Our target is nuclear receptor 2C2-associated protein. The site is built mostly from loops, with aromatic side chains lying among polar and charged ones.

Here is the target: MTQSLVCPDTVSRVSSVLNRNSRQFGKKHLFDQDEETCWNSDQGPSQWVSLEFPQCVQITQLQVQFQGGFSSRHSCLEGSRGGEALSKIVDFYPEDTNALQTFSIPTMEVDRLKLTFEDTTDFFGRVVIYHLRVLGEKAG

And here is our starting design, a 64-residue minibinder that faces the site with its strands: EKKLRFSFDLLFEFENEDGDYDYYYFKFYFEYDEETGDLDASFSVTYIDSDGDIQFSINYRQRR

Here is the predicted structure of the unmutated complex.
């Protein structure tokens, strides 16, 4: 059964937070389902989100909602399991829009993920993301 | 799907007290659905100092 894989026990990290103001712009807003809050990165050549799941999962789909003007034109998904080094799963290419965008992922069992956002549409390399959803099945 | 999308950026340079240059960076994004009449718009203003550091940034999104 396909479901959202991020849960309270999932450990998340991000590359940067605008003005280091985690309360207003921090990573928790990626997963809080609040239409008014978002993660705002700081400036930089690339931005990333990493996730560590409490158990292995099989990912099948990503959904990302950027703010137009703060999107990534070229993004990379990496994953691993069992303490192995991260390896590339897929590159994907979002459009610069406010819409929630859906990307099919080759089914892969992982307990860690890293999304890297490159080629941003912001001159200073920022991304603004309202929702990040990782969909699939728990391993069983 | 009949959506109109419009965006633009403006970068303004001005001389600060020390004789260096600071910047205001404006970003606008508009998305209009011709079939529903829905508007999804956002804008941001960013102030960048002469070292290239963002001093502040504000973002607004209006969906109606």
């Amino acid at each position: 059964m396909t479901q959202s894989l991020v849960c309270p026990d999932t450990v998340s990290r991000v590359s940067s937070v605008l003005n280091r103001n985690s309360r207003q712009f921090g990573k928790k807003h990626l997963f809080d389902q609040d239409e008014e809050t978002c993660w705002n990165s700081d400036q930089g050549p690339s931005q990333w989100v990493s996730l560590e799941f409490p158990q292995c999962v099989q990912i099948t789909q990503l959904q990302v909602q950027f703010q137009g003007g703060f999107s990534s034109r070229h993004s990379c998904l990496e994953g691993s399991r069992g303490g192995e080094a991260l390896s590339k799963i897929v590159d994907f290419y979002p459009e610069d829009t406010n819409a929630l965008q859906t990307f099919s992922i080759p089914t892969m069992e992982v307990d860690r993920l890293k999304l890297t956002f490159e080629d941003t549409t912001d001159f200073f390399g920022r991304v603004v993301i309202y929702h990040l959803r990782v969909l699939g099945e728990k391993a069983g | 799907e009949k959506k109109l999308r419009f965006s633009f950026d403006l970068l303004f340079e001005f001389e600060n007290e020390d004789g260096d240059y600071d910047y205001y960076y404006f970003k606008f994004y508009f998305e209009y659905d011709e079939e529903t009449g829905d508007l999804d718009a956002s804008f941001s203003v960013t102030y960048i100092d002469s070292d290239g550091d963002i001093q502040f940034s504000i973002n607004y999104r209006q969906r109606r």

Every effect we discuss comes from scoring the interface of a computed structure, and neither structures nor outcomes are experimentally confirmed. We compare each variant with the best design so far, the parent sequence.

## Variant 1

We begin with p.Lys27Arg + p.Ser44Phe, which is predicted to be deleterious. In the parent sequence, binder Lys27 hydrogen-bonds to the target's Gly69 backbone and pairs with Asp122, while binder Ser44 rests against target Phe70. Larger side chains may crowd this patch, but the variant cannot be placed reliably.

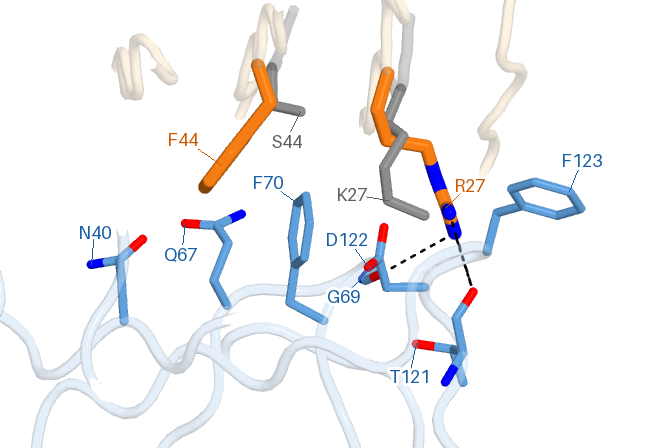
Here p.Lys27Arg + p.Ser44Phe appears near target Gly69, Phe70 and Asp122, with old side chains gray, new ones orange and target residues blue. In every panel, a dashed line is a polar contact in that particular model; the text goes by what most predictions agree on, which may be fewer bonds.

## Variant 2

Next, p.Ser44Thr + p.Thr46Asp is predicted to be neutral. Threonine keeps the contact with target Phe70, and aspartate turns a hydrogen bond with target Arg126 into a salt bridge. Lost hydrogen bonds to target Thr97 and Asn40 may offset that. The parent sequence stays.

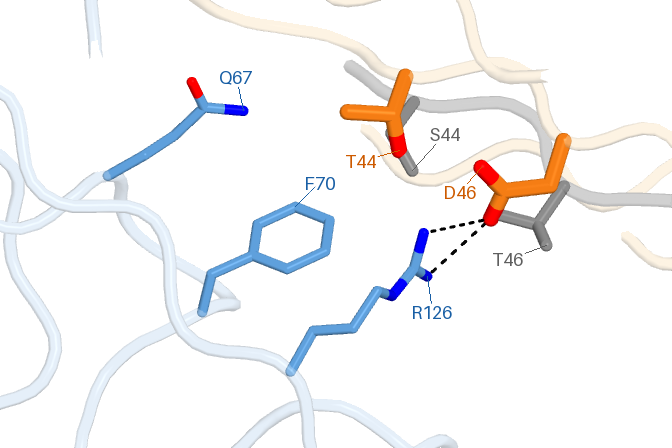
We see p.Ser44Thr + p.Thr46Asp with target Gln67, Phe70 and Arg126.

## Variant 3

With p.Arg61Val + p.Arg63Pro, predicted affinity holds about level. Valine still lies against target Tyr130, while proline gives up the salt bridge to target Glu35. New contacts with target Gln67 and Asn98 may compensate. Neither mutation is kept.

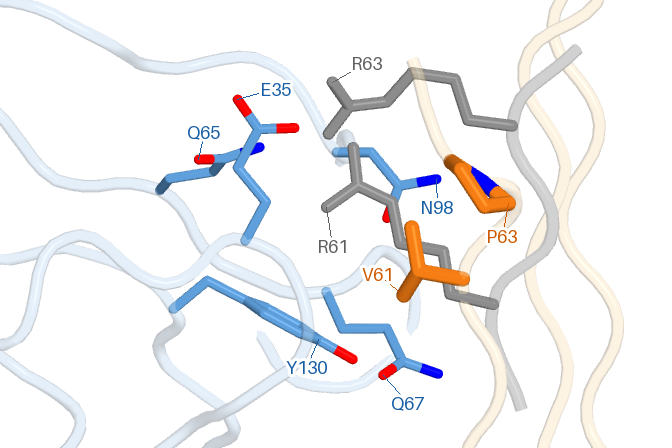
This is p.Arg61Val + p.Arg63Pro beside target Glu35, Gln67 and Tyr130.

## Variant 4

The pair p.Leu39Tyr + p.Asp53Arg comes out ahead in the prediction and becomes the parent sequence. Binder position 39 has no stable target contact either way. In the binder's loop, Asp53 grazes target Gln43, and Arg53 also brushes Asp42. A positive charge plausibly suits that acidic neighbor, though we cannot separate the mutations.

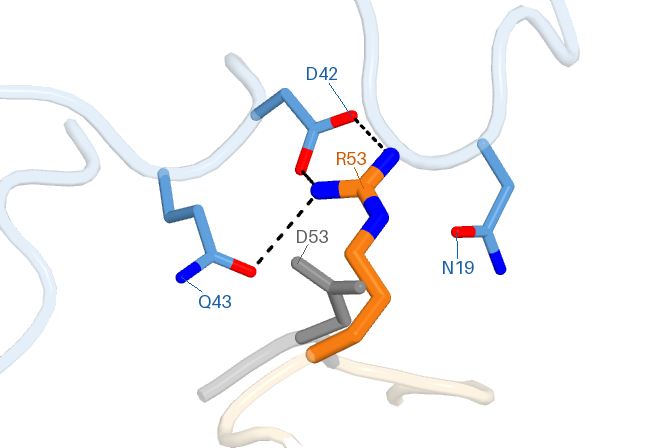
Target Asn19, Asp42 and Gln43 accompany p.Asp53Arg.

## Variant 5

Now p.Ser42Thr + p.Arg53Glu is inferior by the score. Binder position 42 still meets target Gln67, but Glu53 grazes only target Gln43. Repulsion from target Asp42 is a reasonable guess, although threonine's extra methyl could also matter.

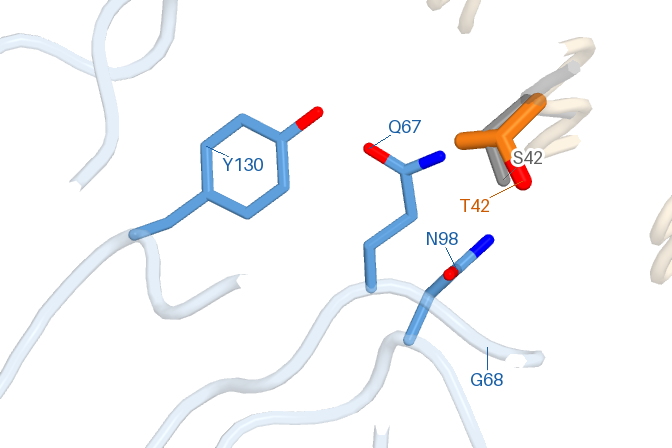
We see p.Ser42Thr near target Gln67 and Asn98.

## Variant 6

For p.Ser44Lys + p.Thr46Ile, predicted affinity falls sharply, and no trustworthy arrangement emerges. Isoleucine lacks the hydroxyl that binder Thr46 offers target Arg126. Lysine puts a long, charged chain where a small serine meets target Phe70. Either could be responsible.

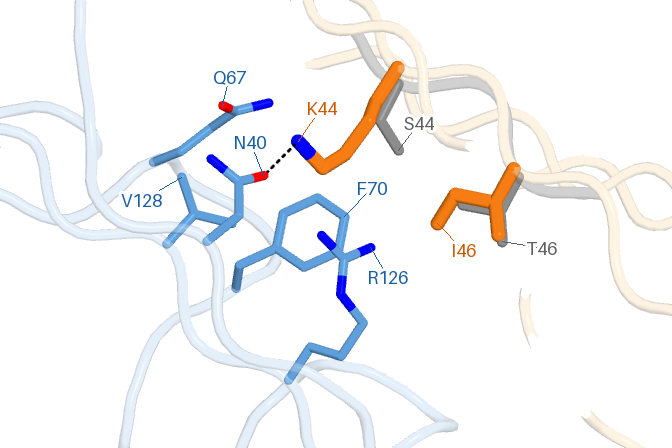
Here is p.Ser44Lys + p.Thr46Ile with target Phe70 and Arg126.

## Variant 7

The combination p.Arg53Lys + p.Phe56Leu comes out about even in the prediction and is not retained. Before and after, binder position 53 skims target Gln43 and position 56 skims target Asn19. These are marginal contacts, and lysine preserves the positive charge, which may explain the tolerance.

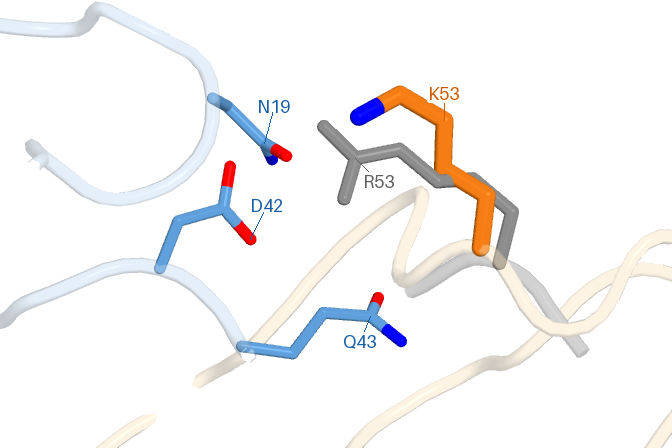
This view shows p.Arg53Lys with target Asn19, Asp42 and Gln43.

## Variant 8

Then p.Arg5Leu + p.Arg61Glu is predicted to weaken binding greatly. Leucine loses binder Arg5's salt bridge to target Glu95 and its contact with Thr97. Binder Glu61 gains hydrogen bonds to target Asn98 and Tyr130, yet the pair still loses. Removing positive charges facing an acidic surface is a likely cost.

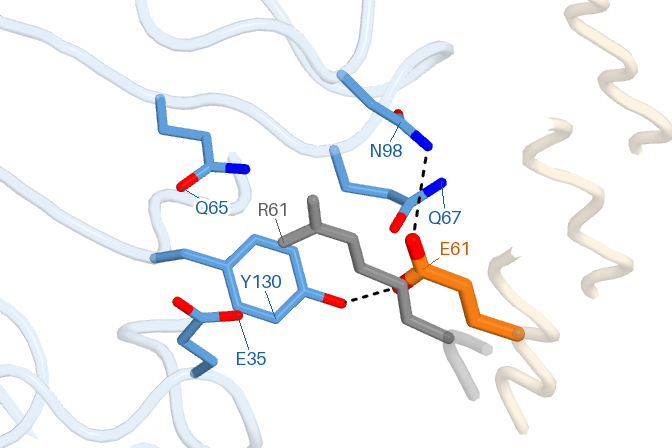
Target Glu35, Asn98 and Tyr130 are drawn around p.Arg61Glu.

## Variant 9

With p.Lys27Thr + p.Arg61Glu, we come out far behind in the prediction, without a dependable placement. Threonine is short and uncharged, so it cannot reproduce binder Lys27's salt bridge to target Asp122. Since p.Arg61Glu is present again, the blame remains unresolved.

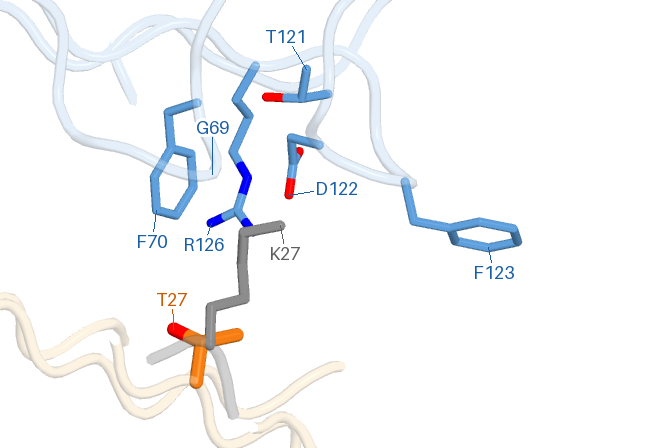
The variant is laid onto the earlier design's pose to show p.Lys27Thr near target Gly69, Phe70 and Asp122.

## Variant 10

Next, p.Thr46Glu + p.Asn59Tyr is predicted to be deleterious. Glutamate forms a salt bridge with target Arg126, and tyrosine trades a hydrogen bond to target Asn40 for packing against Phe70. Meanwhile, binder Ser44 loses Phe70 and binder Ser57 loses its bond to Arg126. The larger residues may simply displace their neighbors.

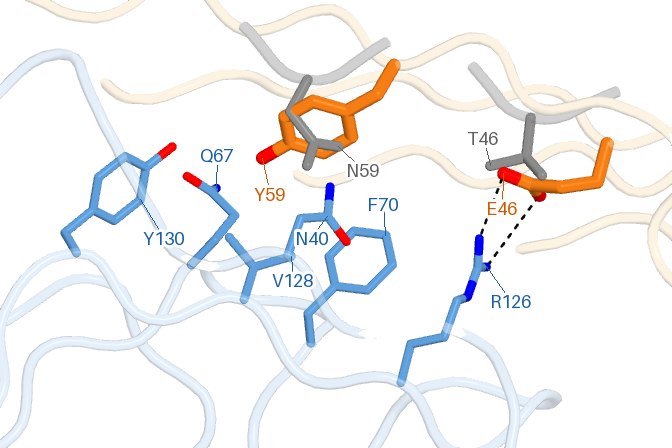
We see p.Thr46Glu + p.Asn59Tyr with target Asn40, Phe70 and Arg126.

## Variant 11

The pair p.Ser44Thr + p.Thr46Ser is predicted to strengthen binding, and both mutations carry forward. Binder Thr44 stays against target Phe70 and adds a hydrogen bond to Gln67, while binder Ser46 keeps the bond to target Arg126. Thr44 also appears in the neutral pairing with Asp46, so alongside it, a small hydroxyl seems preferable to an acid.

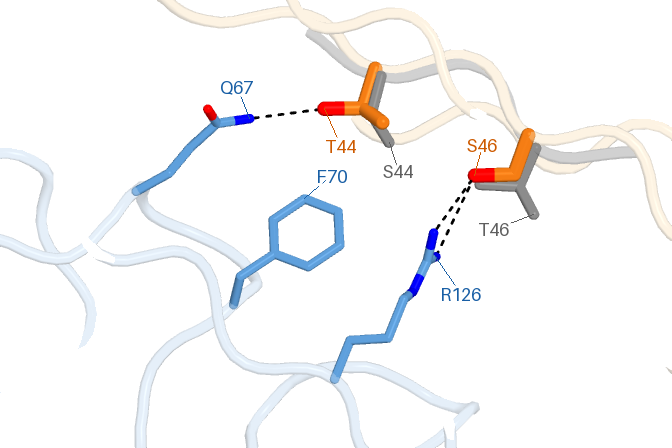
Here is p.Ser44Thr + p.Thr46Ser beside target Gln67, Phe70 and Arg126.

## Variant 12

On its own, p.Ser57His is inferior by the score. Serine only skirts the target, whereas histidine presses against target Leu18 and Phe70 and hydrogen-bonds to Arg126. But binder Ser42 and Thr44 lose contacts with target Gln67, and binder Arg53 loses a salt bridge it now makes to target Asp42. Fitting the ring apparently disturbs the wider interface.

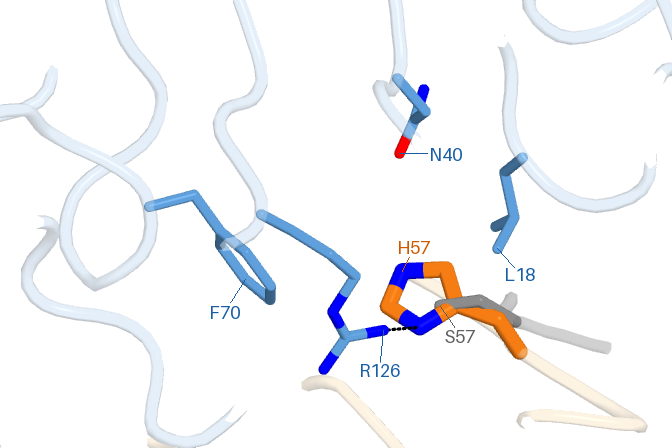
Target Leu18, Phe70 and Arg126 surround p.Ser57His.

## Variant 13

With p.Ser57Tyr + p.Asn59Phe, predicted affinity falls. Neither ring finds a lasting target contact, and binder Asn59's hydrogen bonds to target Gln67 and Tyr130 disappear. Binder Asp40 also loses target Asn98 as contacts form elsewhere, suggesting that the binder shifts to accommodate the bulk.

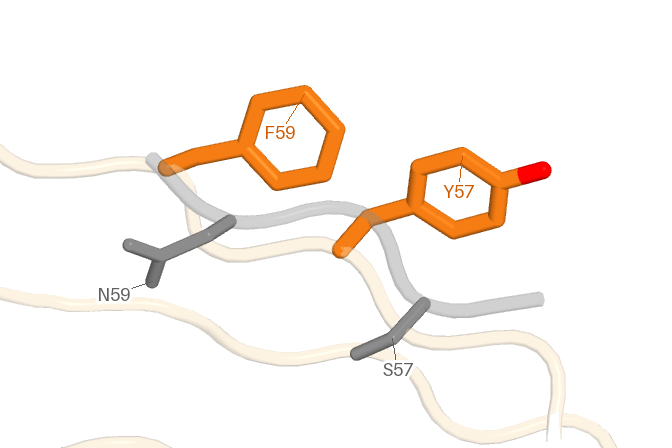
The old binder is laid onto the new pose for p.Ser57Tyr + p.Asn59Phe, with no target residue close enough to draw.

## Variant 14

The single mutation p.Ala41Ser is predicted to be beneficial and joins the parent sequence. Alanine brushes target Asn98, and serine has no persistent target contact. Binder Tyr29 and Glu31 gain hydrogen bonds to target Thr97, so the effect may be indirect.

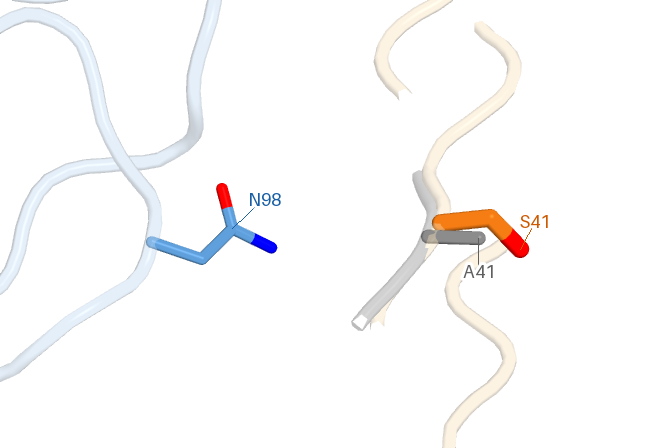
This is p.Ala41Ser with target Asn98.

## Variant 15

Now p.Lys27Phe + p.Ile48Tyr is predicted to be strongly deleterious, and the binder's position becomes uncertain. Phenylalanine cannot supply lysine's salt bridge to target Asp122 or its hydrogen bonds to the Gly69 and Thr121 backbones. Tyrosine may also fit poorly where binder Ile48 meets target Phe124.

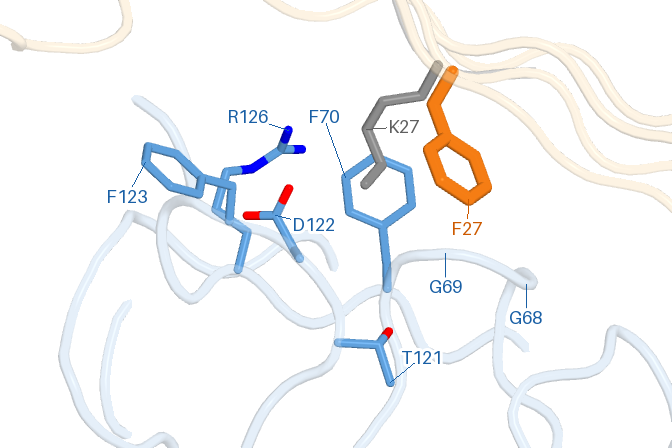
We see p.Lys27Phe among target Gly69, Phe70, Thr121 and Asp122.

## Variant 16

The combination p.Tyr21Leu + p.Ile58Gln is superior by the score and becomes the parent sequence. Binder position 21 makes no sustained target contact, and Gln58 merely grazes target Gln24. The backbone of binder Ile54 gains a hydrogen bond to target Asn19, while those to target Thr97 vanish. The contacts do not clearly explain this gain.

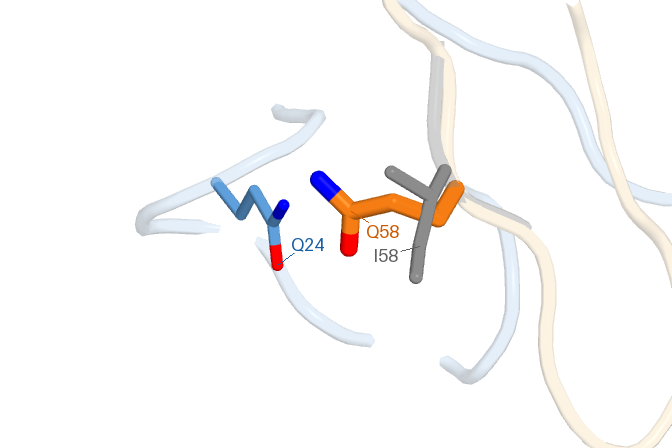
Here p.Ile58Gln appears with target Gln24.

## Variant 17

Alone, p.Asp9Ala comes out behind in the prediction. Neither residue at this first-strand position engages the target steadily. Binder Ser46 and Ile54 lose hydrogen bonds to target Arg126 and Asn19, respectively, suggesting an indirect effect whose cause is unclear.

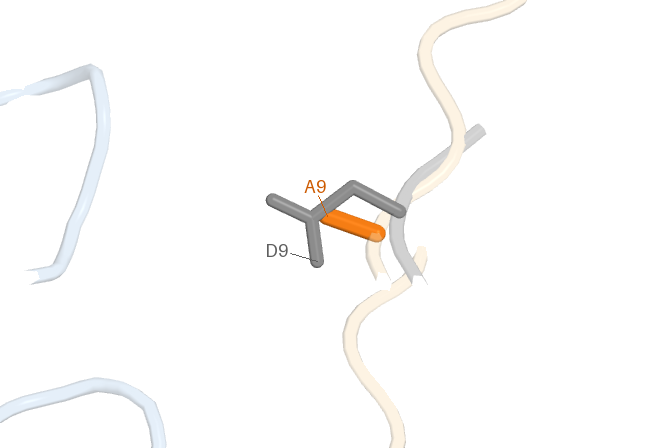
This view shows p.Asp9Ala, with no target residue near enough to draw.

## Variant 18

For p.Tyr25Lys + p.Arg53Lys, predicted affinity falls steeply, with no reliable complex to inspect. In the parent sequence, binder Tyr25 lies against target Phe123 and Phe124, and Arg53 pairs with target Asp42. Lys53 is tolerated in an earlier background, so suspicion falls mainly on replacing the ring with a charge, though nothing isolates it.

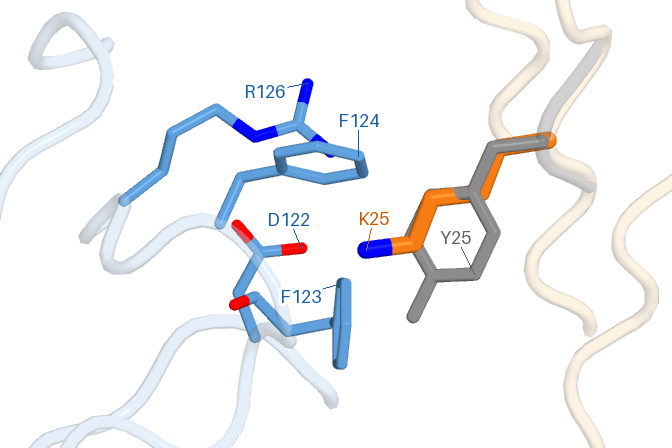
The variant is laid onto the earlier design's pose to show p.Tyr25Lys near target Phe123 and Phe124.

## Variant 19

The pair p.Tyr25Val + p.Arg61Phe is far inferior by the score. Valine reaches target Phe124 but loses Phe123. Phenylalanine keeps target Tyr130 but drops the hydrogen bond to the Glu35 backbone, and binder Arg63 loses its salt bridge to target Glu36. Reduced aromatic packing and lost polar contacts may both contribute.

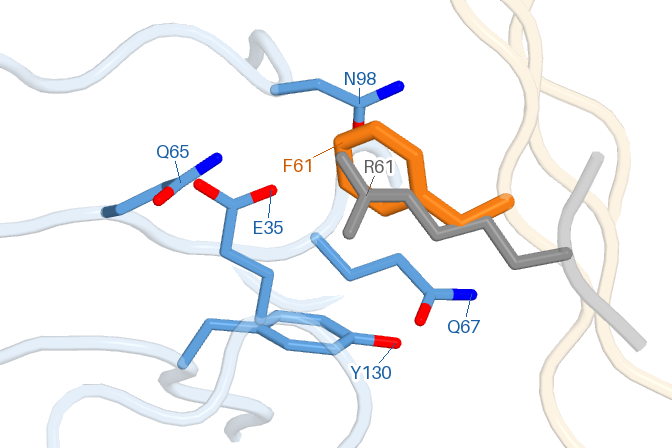
Target Glu35, Asn98 and Tyr130 accompany p.Arg61Phe.

## What this target wants

Our best design is variant 16, far ahead of the start in the prediction and with a confidently modelled interface. It carries p.Tyr21Leu + p.Leu39Tyr + p.Ala41Ser + p.Ser44Thr + p.Thr46Ser + p.Asp53Arg + p.Ile58Gln.

Here is its sequence: EKKLRFSFDLLFEFENEDGDLDYYYFKFYFEYDEETGDYDSSFTVSYIDSDGRIQFSQNYRQRR

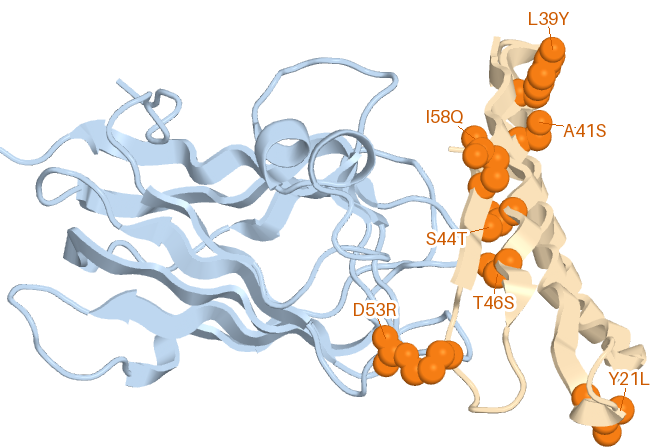
The whole final complex shows the target in pale blue and the binder in pale orange, with side chains that differ from the start as orange spheres.

The predictions favor lysine at binder position 27, reaching target Gly69 and Asp122, and an aromatic Tyr25 against target Phe123 and Phe124, supported by binder Ile48. Every variant changing these positions loses, though always with a second mutation present. Binder Tyr29 and Asp40 hold target Asn98, and the loop backbone at Gly52 and Ile54 holds target Gln43, but these positions go untested.

Around target Gln67, Phe70 and Arg126, the predictions favor small polar binder residues: Ser42, Thr44, Ser46 and Ser57. They also favor positive charge at position 53, near target Asp42. Binder Arg5, Arg61 and Arg63 remain near other acidic stretches, although the latter two can be replaced together without apparent cost in an early background.

The predictions argue against bulky residues at binder positions 44, 57 and 59, and against glutamate at 53 or 61, mostly on evidence from paired mutations. On this surface, a new contact has to be weighed against the ones it displaces.